The starting design was an 80-residue minibinder, modelled with its first and fourth helices lying against a MORN repeat variant from Mobiluncus mulieris. All structures and binding effects described here were computed, not measured.

Target sequence: MSSKWPNGIPTKKTVKQAETVLTVFFYPTGGLWRKEYRNKNGELHRTDGPALVVWHPNNQVWLHKYYFHGNLHREGGPAIIEYDENGSLERSEYYRHGCVVDPPETAMFVA

Starting binder sequence: NKELKELVAKIFTEAMSKRFNRPGNLSGSQEKALKKIEKHSEKGRAFAEALKEAKKTGSENAADKFPAALDDLMAELEAQ

Modelled complex:
């Protein structure tokens, strides 16, 4: 049984998917706070998108992190992407197999 | 323990706001809420320490590392 905020909104819920378990966490307001995709070993993991997504309280995306079997990893883009409450990019970092790497070319876009 | 859940919900919501990530000290009301949470249990202390660290280091800790401490504390409070 998952915990509830004082107003009865669940703090989280879990959804089984094909190769991952998705846990969705909620703010006390009921808005989405975060999503975590994990493999059978409980490691953050997803192949078709970020394994960790976090939102600001205003429903704007705050953070994407890409993981492959527990390691920060993304081919074709940054593995960590952080945005401010207005949607402006604040941070991006590239990882391969858990190790930070240089960007392939300087990126100048919002992911 | 509904009263403590309300304090946690309040300070958690404040911790996710942009104002919390600005450099500076915790407010007096935030410190009072954290002291009540700290005194409650070891998980309350862990939550308060995680929140203070998030204040020092900014949005990544608030967004990434803070949730385990929150989840543990809320599960404890639900069982009580």
């Amino acid at each position: 049984m998952s915990s509830k905020w004082p107003n009865g909104i669940p703090t989280k819920k879990t959804v089984k998917q094909a190769e991952t378990v998705l846990t969705v966490f909620f703010y006390p307001t009921g808005g989405l706070w975060r999503k975590e995709y994990r493999n059978k070993n409980g490691e953050l993991h997803r192949t078709d998108g970020p394994a960790l997504v976090v939102w600001h309280p205003n429903n704007q995306v705050w953070l994407h992190k890409y993981y492959f079997h527990g390691n920060l990893h993304r081919e074709g883009g940054p593995a960590i992407i952080e945005y401010d409450e207005n949607g402006s990019l604040e941070r991006s970092e590239y990882y391969r197999h858990g190790c930070v790497v240089d960007p392939p070319e300087t990126a100048m876009f919002v992911a | 323990n509904k009263e403590l859940k309300e304090l946690v919900a309040k300070i958690f919501t404040e911790a996710m706001s942009k104002r919390f990530n600005r450099p500076g000290n915790l407010s007096g009301s935030q410190e009072k809420a954290l002291k009540k949470i700290e005194k409650h249990s070891e998980k309350g202390r862990a939550f308060a320490e995680a929140l203070k660290e998030a204040k020092k280091t900014g949005s990544e800790n608030a967004a990434d590392k803070f949730p385990a401490a929150l989840d543990d504390l809320m599960a404890e409070l639900e069982a009580q």

On helix 1, binder A9, F12 and M16 covered a largely aromatic patch including target W5, Y27, P28, W33 and W62. Helix 4 set P67, L70 and M74 along target R34, W33 and W5, while its E60, D64 and D71 formed salt bridges to target R91, K65 and K12, respectively. Each step mutated the best design so far, called the template, and was judged against it.

## Step 1: E78N

Binder E78, on helix 4, rested against target S3 and hydrogen-bonded to the backbone of K4. With E78N on the binder, predicted affinity increased, and the variant became the template. Asparagine kept both interactions and also lay against target K4, although binder K5 and M74 lost hydrogen bonds to that loop. A shorter, neutral amide may fit there more comfortably.

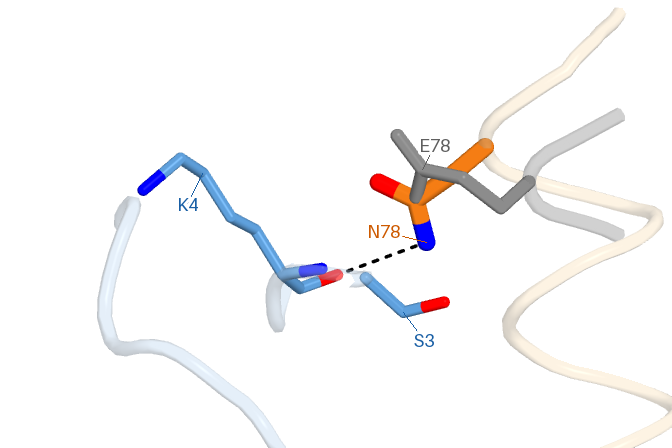
E78N beside target S3 and K4, with the old side chain gray, the new one orange and target residues blue. Only one of the repeated predictions is pictured each time, with dashes for its possible hydrogen bonds; the text follows the consensus of the predictions, so the two can differ.

## Step 2: P67E

Binder P67, on helix 4, sat against target W33 and R34. Predicted affinity for P67E was greatly diminished versus the template. Glutamate traded those contacts for target F25 and came close to E36, so lost packing and repulsion between like charges probably both contributed.

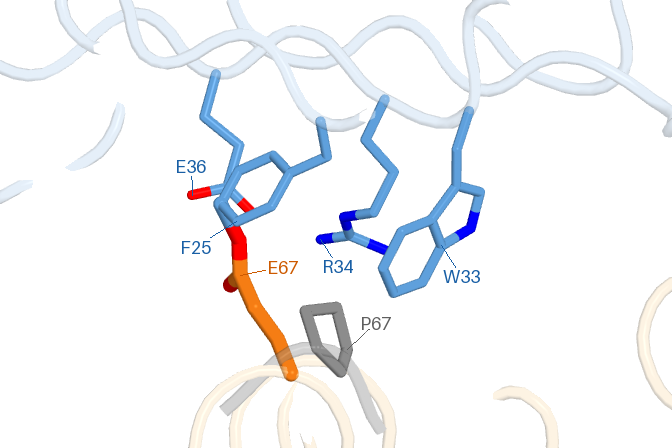
P67E with target F25, W33, R34 and E36.

## Step 3: P67W

Tryptophan next replaced the same proline over target W33 and R34. Set against the template, P67W was far inferior in modelled binding. The indole kept both neighbours and reached target V54 and W62; binder R19 gained salt bridges to target E82 and E90, while binder M74 left target T11. These mostly added contacts do not explain the result, though the ring may be too bulky.

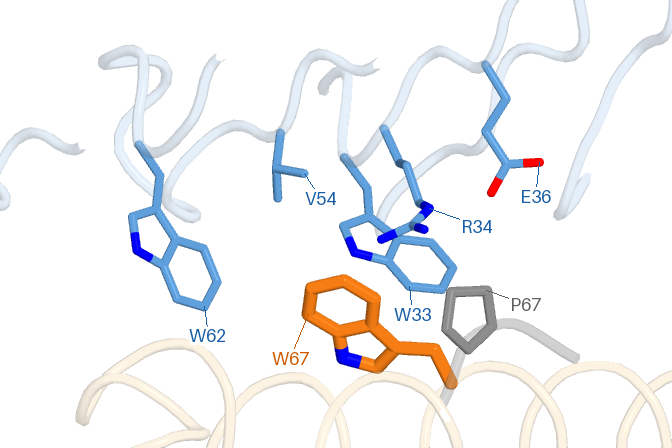
P67W with target W33, R34, E36, V54 and W62.

## Step 4: M16I/F20P/A75T

Binder M16, on helix 1, touched target Y27, W33, P57 and W62. The binder's loop residue F20 had no consistent partner, and A75 on helix 4 made a backbone hydrogen bond to target S3. One would expect M16I/F20P/A75T to bind more weakly than the template. I16 retained only target Y27, P20 met target W62, and T75 merely grazed target S3. The losses apparently outweighed new salt bridges from binder R19 to target E82 and E90, but this step alone could not assign blame.

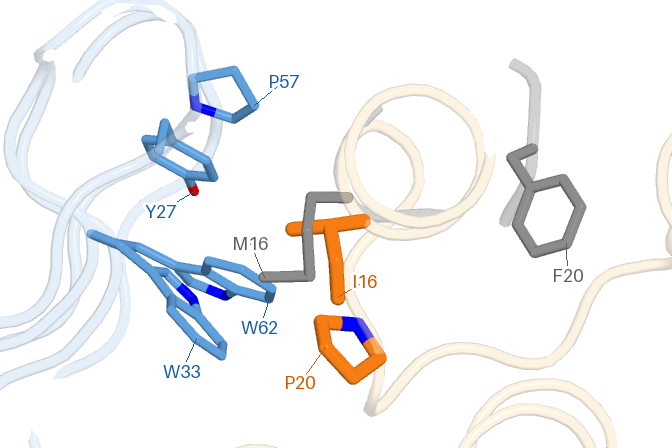
M16I and F20P with target Y27, W33, P57 and W62.

## Step 5: E6Y

Binder E6, on helix 1, leaned on target P6. The predicted outcome for E6Y was a loss of affinity. Tyrosine met the same proline and found no further partner, leaving no clear explanation in the contacts.

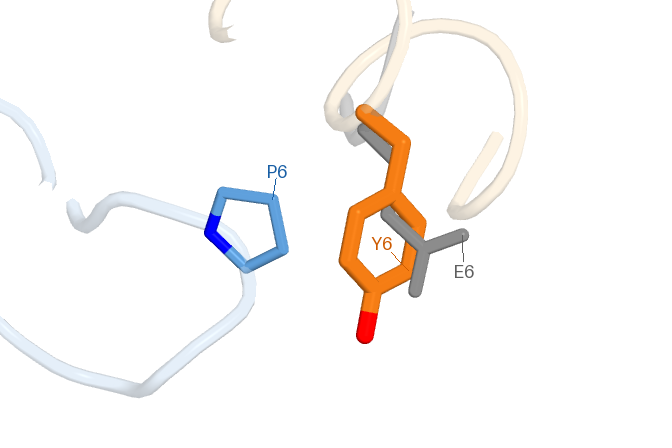
E6Y beside target P6.

## Step 6: M74N

Binder M74, on helix 4, lay against target W5 and T11. With M74N, computed affinity decreased relative to the template. Asparagine only brushed target S3, W5 and T11, and binder K5 parted from target P6. A short polar group probably could not replace methionine's nonpolar surface against the indole.

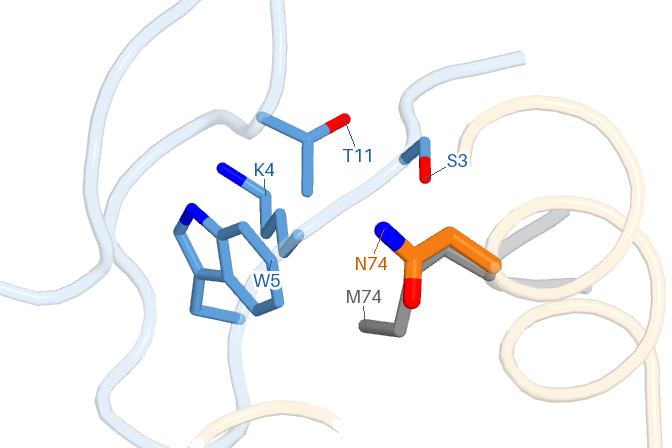
M74N with target S3, K4, W5 and T11.

## Step 7: D71F

Binder D71, on helix 4, lay alongside target K12 in a salt bridge. Predicted affinity for D71F was sharply diminished. The ring reached target T11, F25 and W33, but the salt bridge disappeared, as did packing of binder M74 and N78 against target T11 and K4. The charge pair seemed to be worth more than added hydrophobic contact.

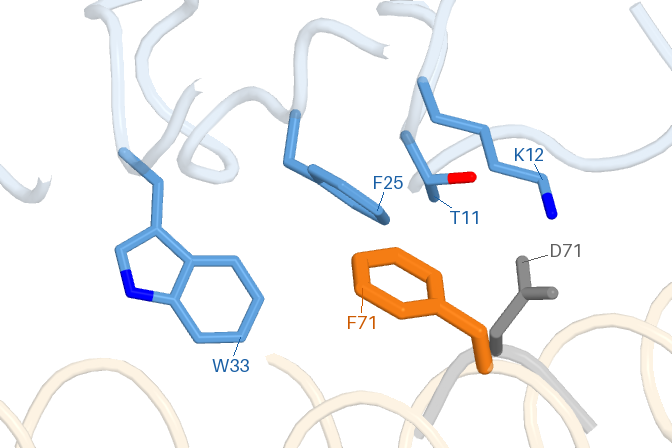
D71F with target T11, K12, F25 and W33.

## Step 8: N78D

Binder N78 touched target S3 and K4 and hydrogen-bonded to the latter's backbone. Compared with the template, N78D showed inferior predicted binding. Aspartate contacted only target S3, hydrogen-bonding to it, while binder K5 regained its bond to target K4. Since glutamate also trailed asparagine, this site may prefer an amide, which can donate a hydrogen bond, to an acid.

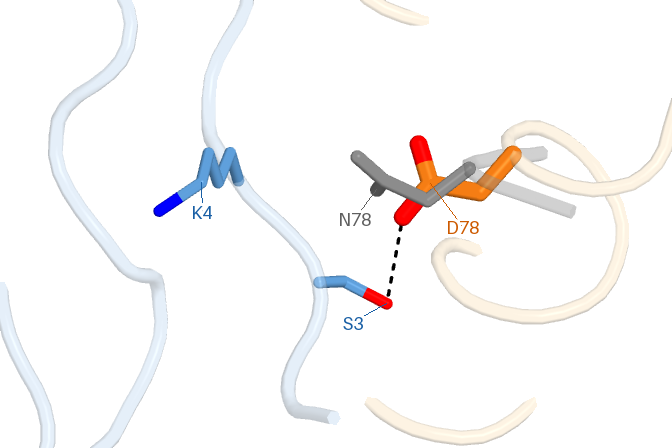
N78D beside target S3 and K4.

## Step 9: M16I

Binder M16, spanning target Y27, W33, P57 and W62, was now mutated alone. M16I would be expected to bind less tightly than the template. Isoleucine lost target W33 and kept the rest, suggesting that the shorter, branched side chain lacked methionine's reach in this pose.

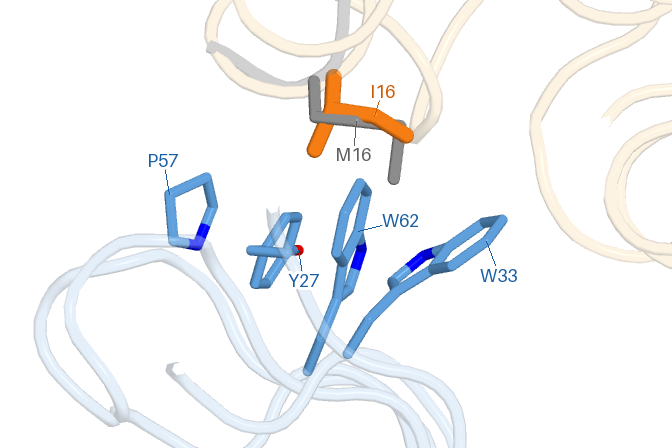
M16I with target Y27, W33, P57 and W62.

## Step 10: F12I

Binder F12, on helix 1, nestled among target W5, Y27, P28 and W33. The prediction for F12I was a large loss of affinity. Isoleucine reached only target W5, and binder N78 slipped off target S3. A broad, flat ring is probably needed to span this cluster.

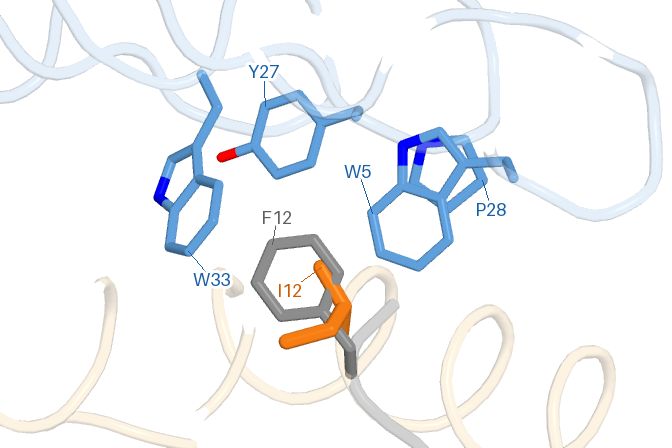
F12I with target W5, Y27, P28 and W33.

## Step 11: M16I/F20P/P67L

In the template, which still carried only E78N, binder M16 touched target Y27, W33, P57 and W62, binder F20 had no stable contact, and binder P67 met target W33 and R34. With M16I/F20P/P67L, predicted affinity increased greatly, and this variant became the template.

The binder shifted. I16 now lay against target Y27 and W33, P20 against target V54, W62, L63 and E82, and L67 against target F25, W33 and R34. Binder N21 and E60 gained hydrogen bonds to target R34 and Y67, respectively. In exchange, binder F12, L70 and D71 lost packing against target Y27, W33 and K12, in that order, and binder D64 approached the like-charged target E36.

Leucine may supply nonpolar surface without tryptophan's bulk, while proline may stiffen the loop against the target's strands. M16I/F20P had fared worse alongside A75T, which suggests that the mutations depend on context. P67L was never tried alone, so the credit belongs to the combination.

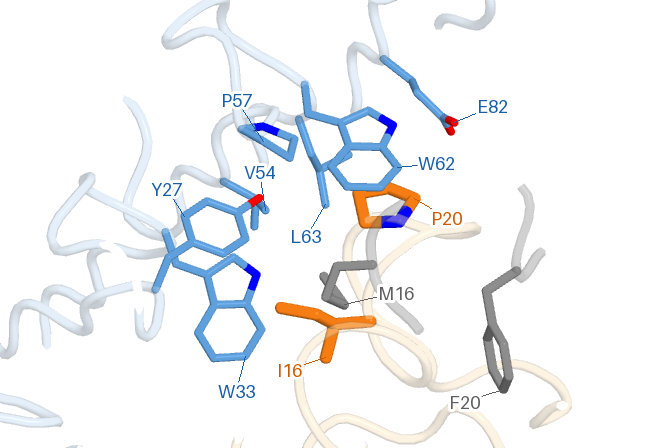
M16I and F20P with target Y27, W33, V54, P57, W62, L63 and E82.

## Step 12: L70F

Binder L70, on helix 4, rested on target W5. Modelled affinity for L70F was much diminished versus the new template. Phenylalanine added target T11, but binder K5 lost target P6, and binder A9 and F12 lost target P28. The larger ring may have nudged helix 1 out of place.

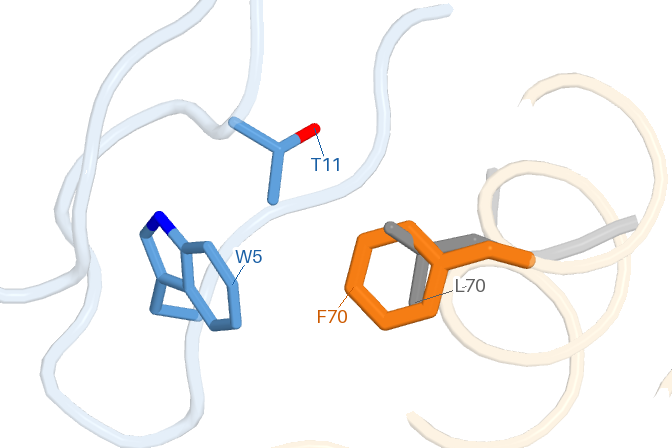
L70F beside target W5 and T11.

## Step 13: F12L/P20A/N78L

Binder F12 contacted target W5, P28 and W33; binder P20 covered target V54, W62, L63 and E82; and binder N78 bonded to the backbone of target K4. Set against the template, F12L/P20A/N78L was far inferior in predicted binding. The binder adopted a different pose, with L12 touching only target P28, A20 lacking a lasting partner, and L78 meeting target W5, T11 and W33. Several anchors were probably weakened together, and their effects could not be separated.

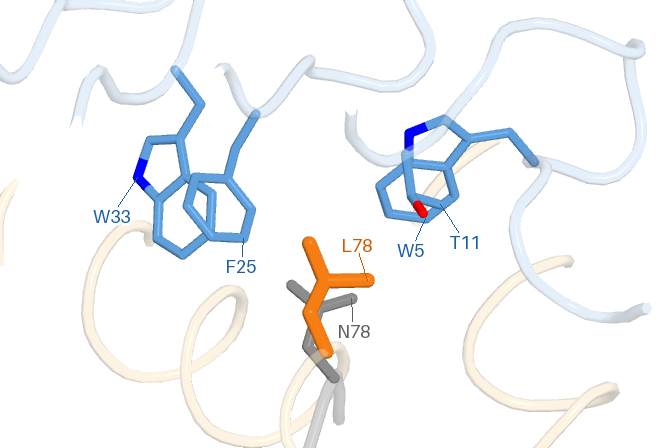
N78L with target W5, T11, F25 and W33, the old binder superimposed on the new pose.

## Step 14: L70Y

Tyrosine replaced binder L70, the neighbour of target W5. One would expect L70Y to bind far more weakly than the template. Y70 touched target K4 and W5 and hydrogen-bonded to the K4 backbone, but the pose moved. Binder A63 gained target R34, while binder E6, A9 and P20 lost target P6, W5 and L63, respectively. As with phenylalanine, a ring here appeared to disturb packing elsewhere.

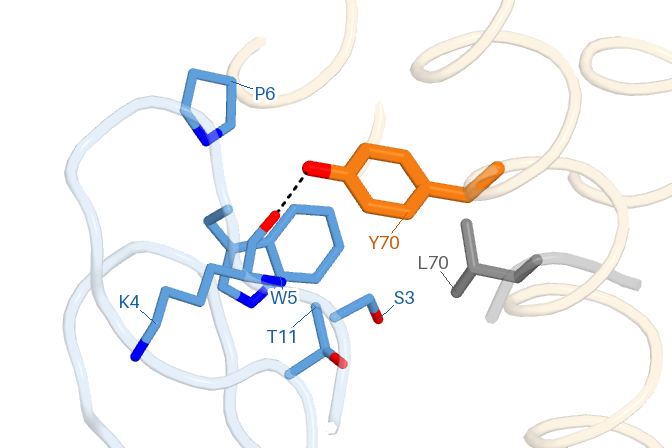
L70Y with target S3, K4, W5, P6 and T11.

## Step 15: I16A

Binder I16 sat against target Y27 and W33. The predicted outcome for I16A was a large loss of affinity. Alanine kept only target W33. Binder S17 gained target P57, but binder P20 lost target E82, and target R34 lost both its salt bridge with binder E60 and its contact with binder L67. A methyl group was probably too small to support this region.

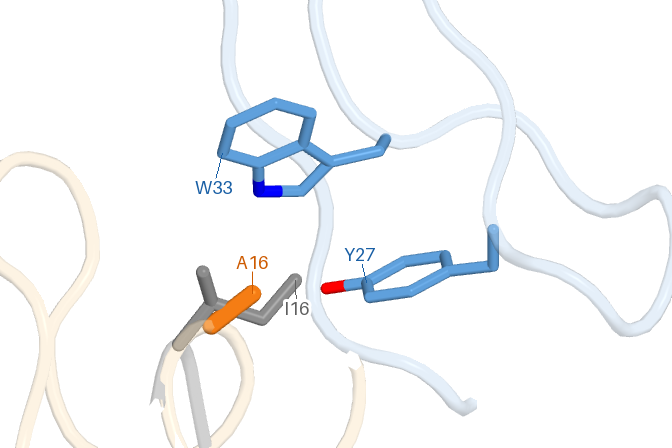
I16A beside target Y27 and W33.

## Step 16: K5R/L67F/N78M

Binder K5, on helix 1, touched target P6; binder L67 met target F25, W33 and R34; and binder N78 hydrogen-bonded to target K4. With K5R/L67F/N78M, computed affinity decreased relative to the template. R5 added hydrogen bonds to the backbone of target K4 and W5, F67 kept leucine's partners, and M78 lay against target S3 and K4 without a hydrogen bond. Binder A9 lost target P6, and binder D71 its salt bridge to target K12. Those losses may have outweighed the gains, though no single mutation was isolated.

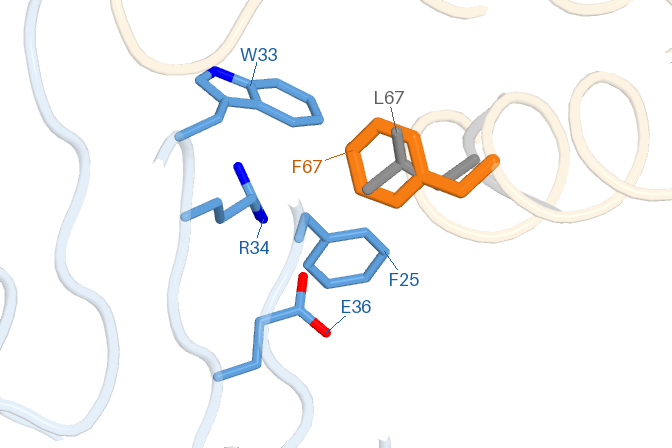
L67F with target F25, W33, R34 and E36.

## Step 17: T13N

Binder T13, on helix 1, only skimmed target P28. Predicted affinity for T13N fell far below the template's. Asparagine made fuller contact with that proline, so the contacts do not account for the drop.

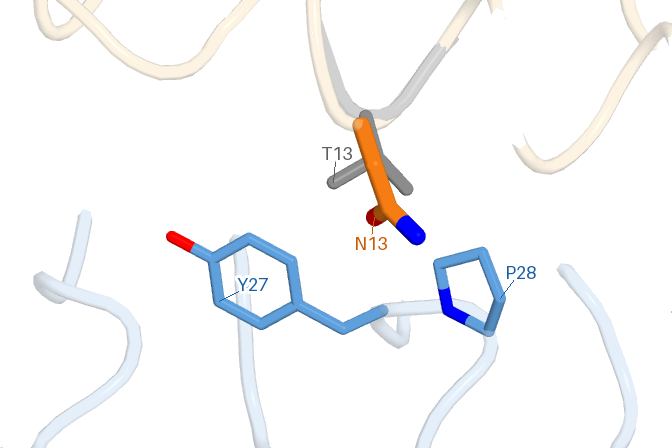
T13N beside target Y27 and P28.

## Step 18: F12E

Glutamate replaced binder F12 amid target W5, P28 and W33. Compared with the template, F12E showed far inferior modelled binding. The variant could not be placed reliably, so its contacts are unknown. Putting a charge in place of a ring within this nonpolar cluster was probably costly.

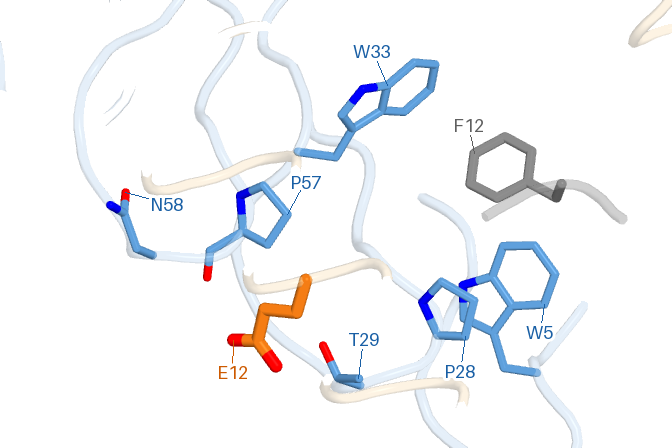
F12E, superimposed on the earlier design's pose, with target W5, P28, T29, W33, P57 and N58.

## What the target wants

The best design came from step 11 and carried M16I/F20P/P67L/E78N. It was predicted to bind far better than the start, with a confidently modelled interface.

Final binder sequence: NKELKELVAKIFTEAISKRPNRPGNLSGSQEKALKKIEKHSEKGRAFAEALKEAKKTGSENAADKFLAALDDLMAELNAQ

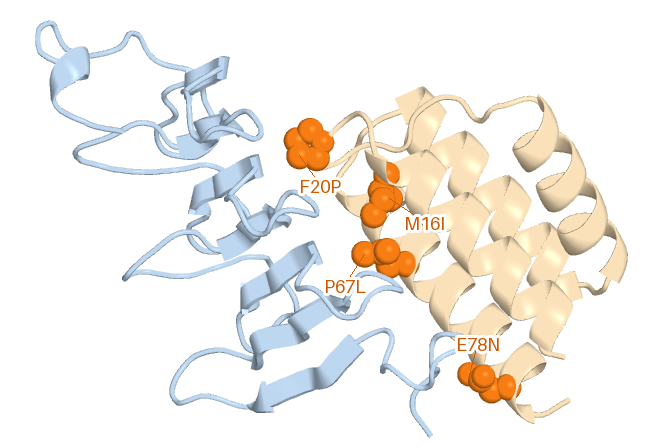
The whole final complex, with the target pale blue, the binder pale orange and side chains that differ from the start as orange spheres.

The predictions favor a closely fitted hydrophobic core over target W5, F25, Y27, P28 and W33. On the binder, that means phenylalanine at 12, a sizeable nonpolar residue at 16, leucines at 67 and 70, and methionine at 74. Proline at 20 extends the interface toward target W62, although I16, P20 and L67 were favored only as a set.

Around the core, they favor aspartate at 71 for target K12 and asparagine at 78 for the backbone of target K4. Binder N21 and E60 also bonded to target R34, but were never varied. The predictions argue against acids at binder positions 12, 67 and 78, smaller side chains at 12, alanine at 16, asparagine at 13 or 74, tryptophan at 67, and aromatic rings at 6, 70 or 71. Extra contacts at one position often came with losses elsewhere and weaker predicted binding.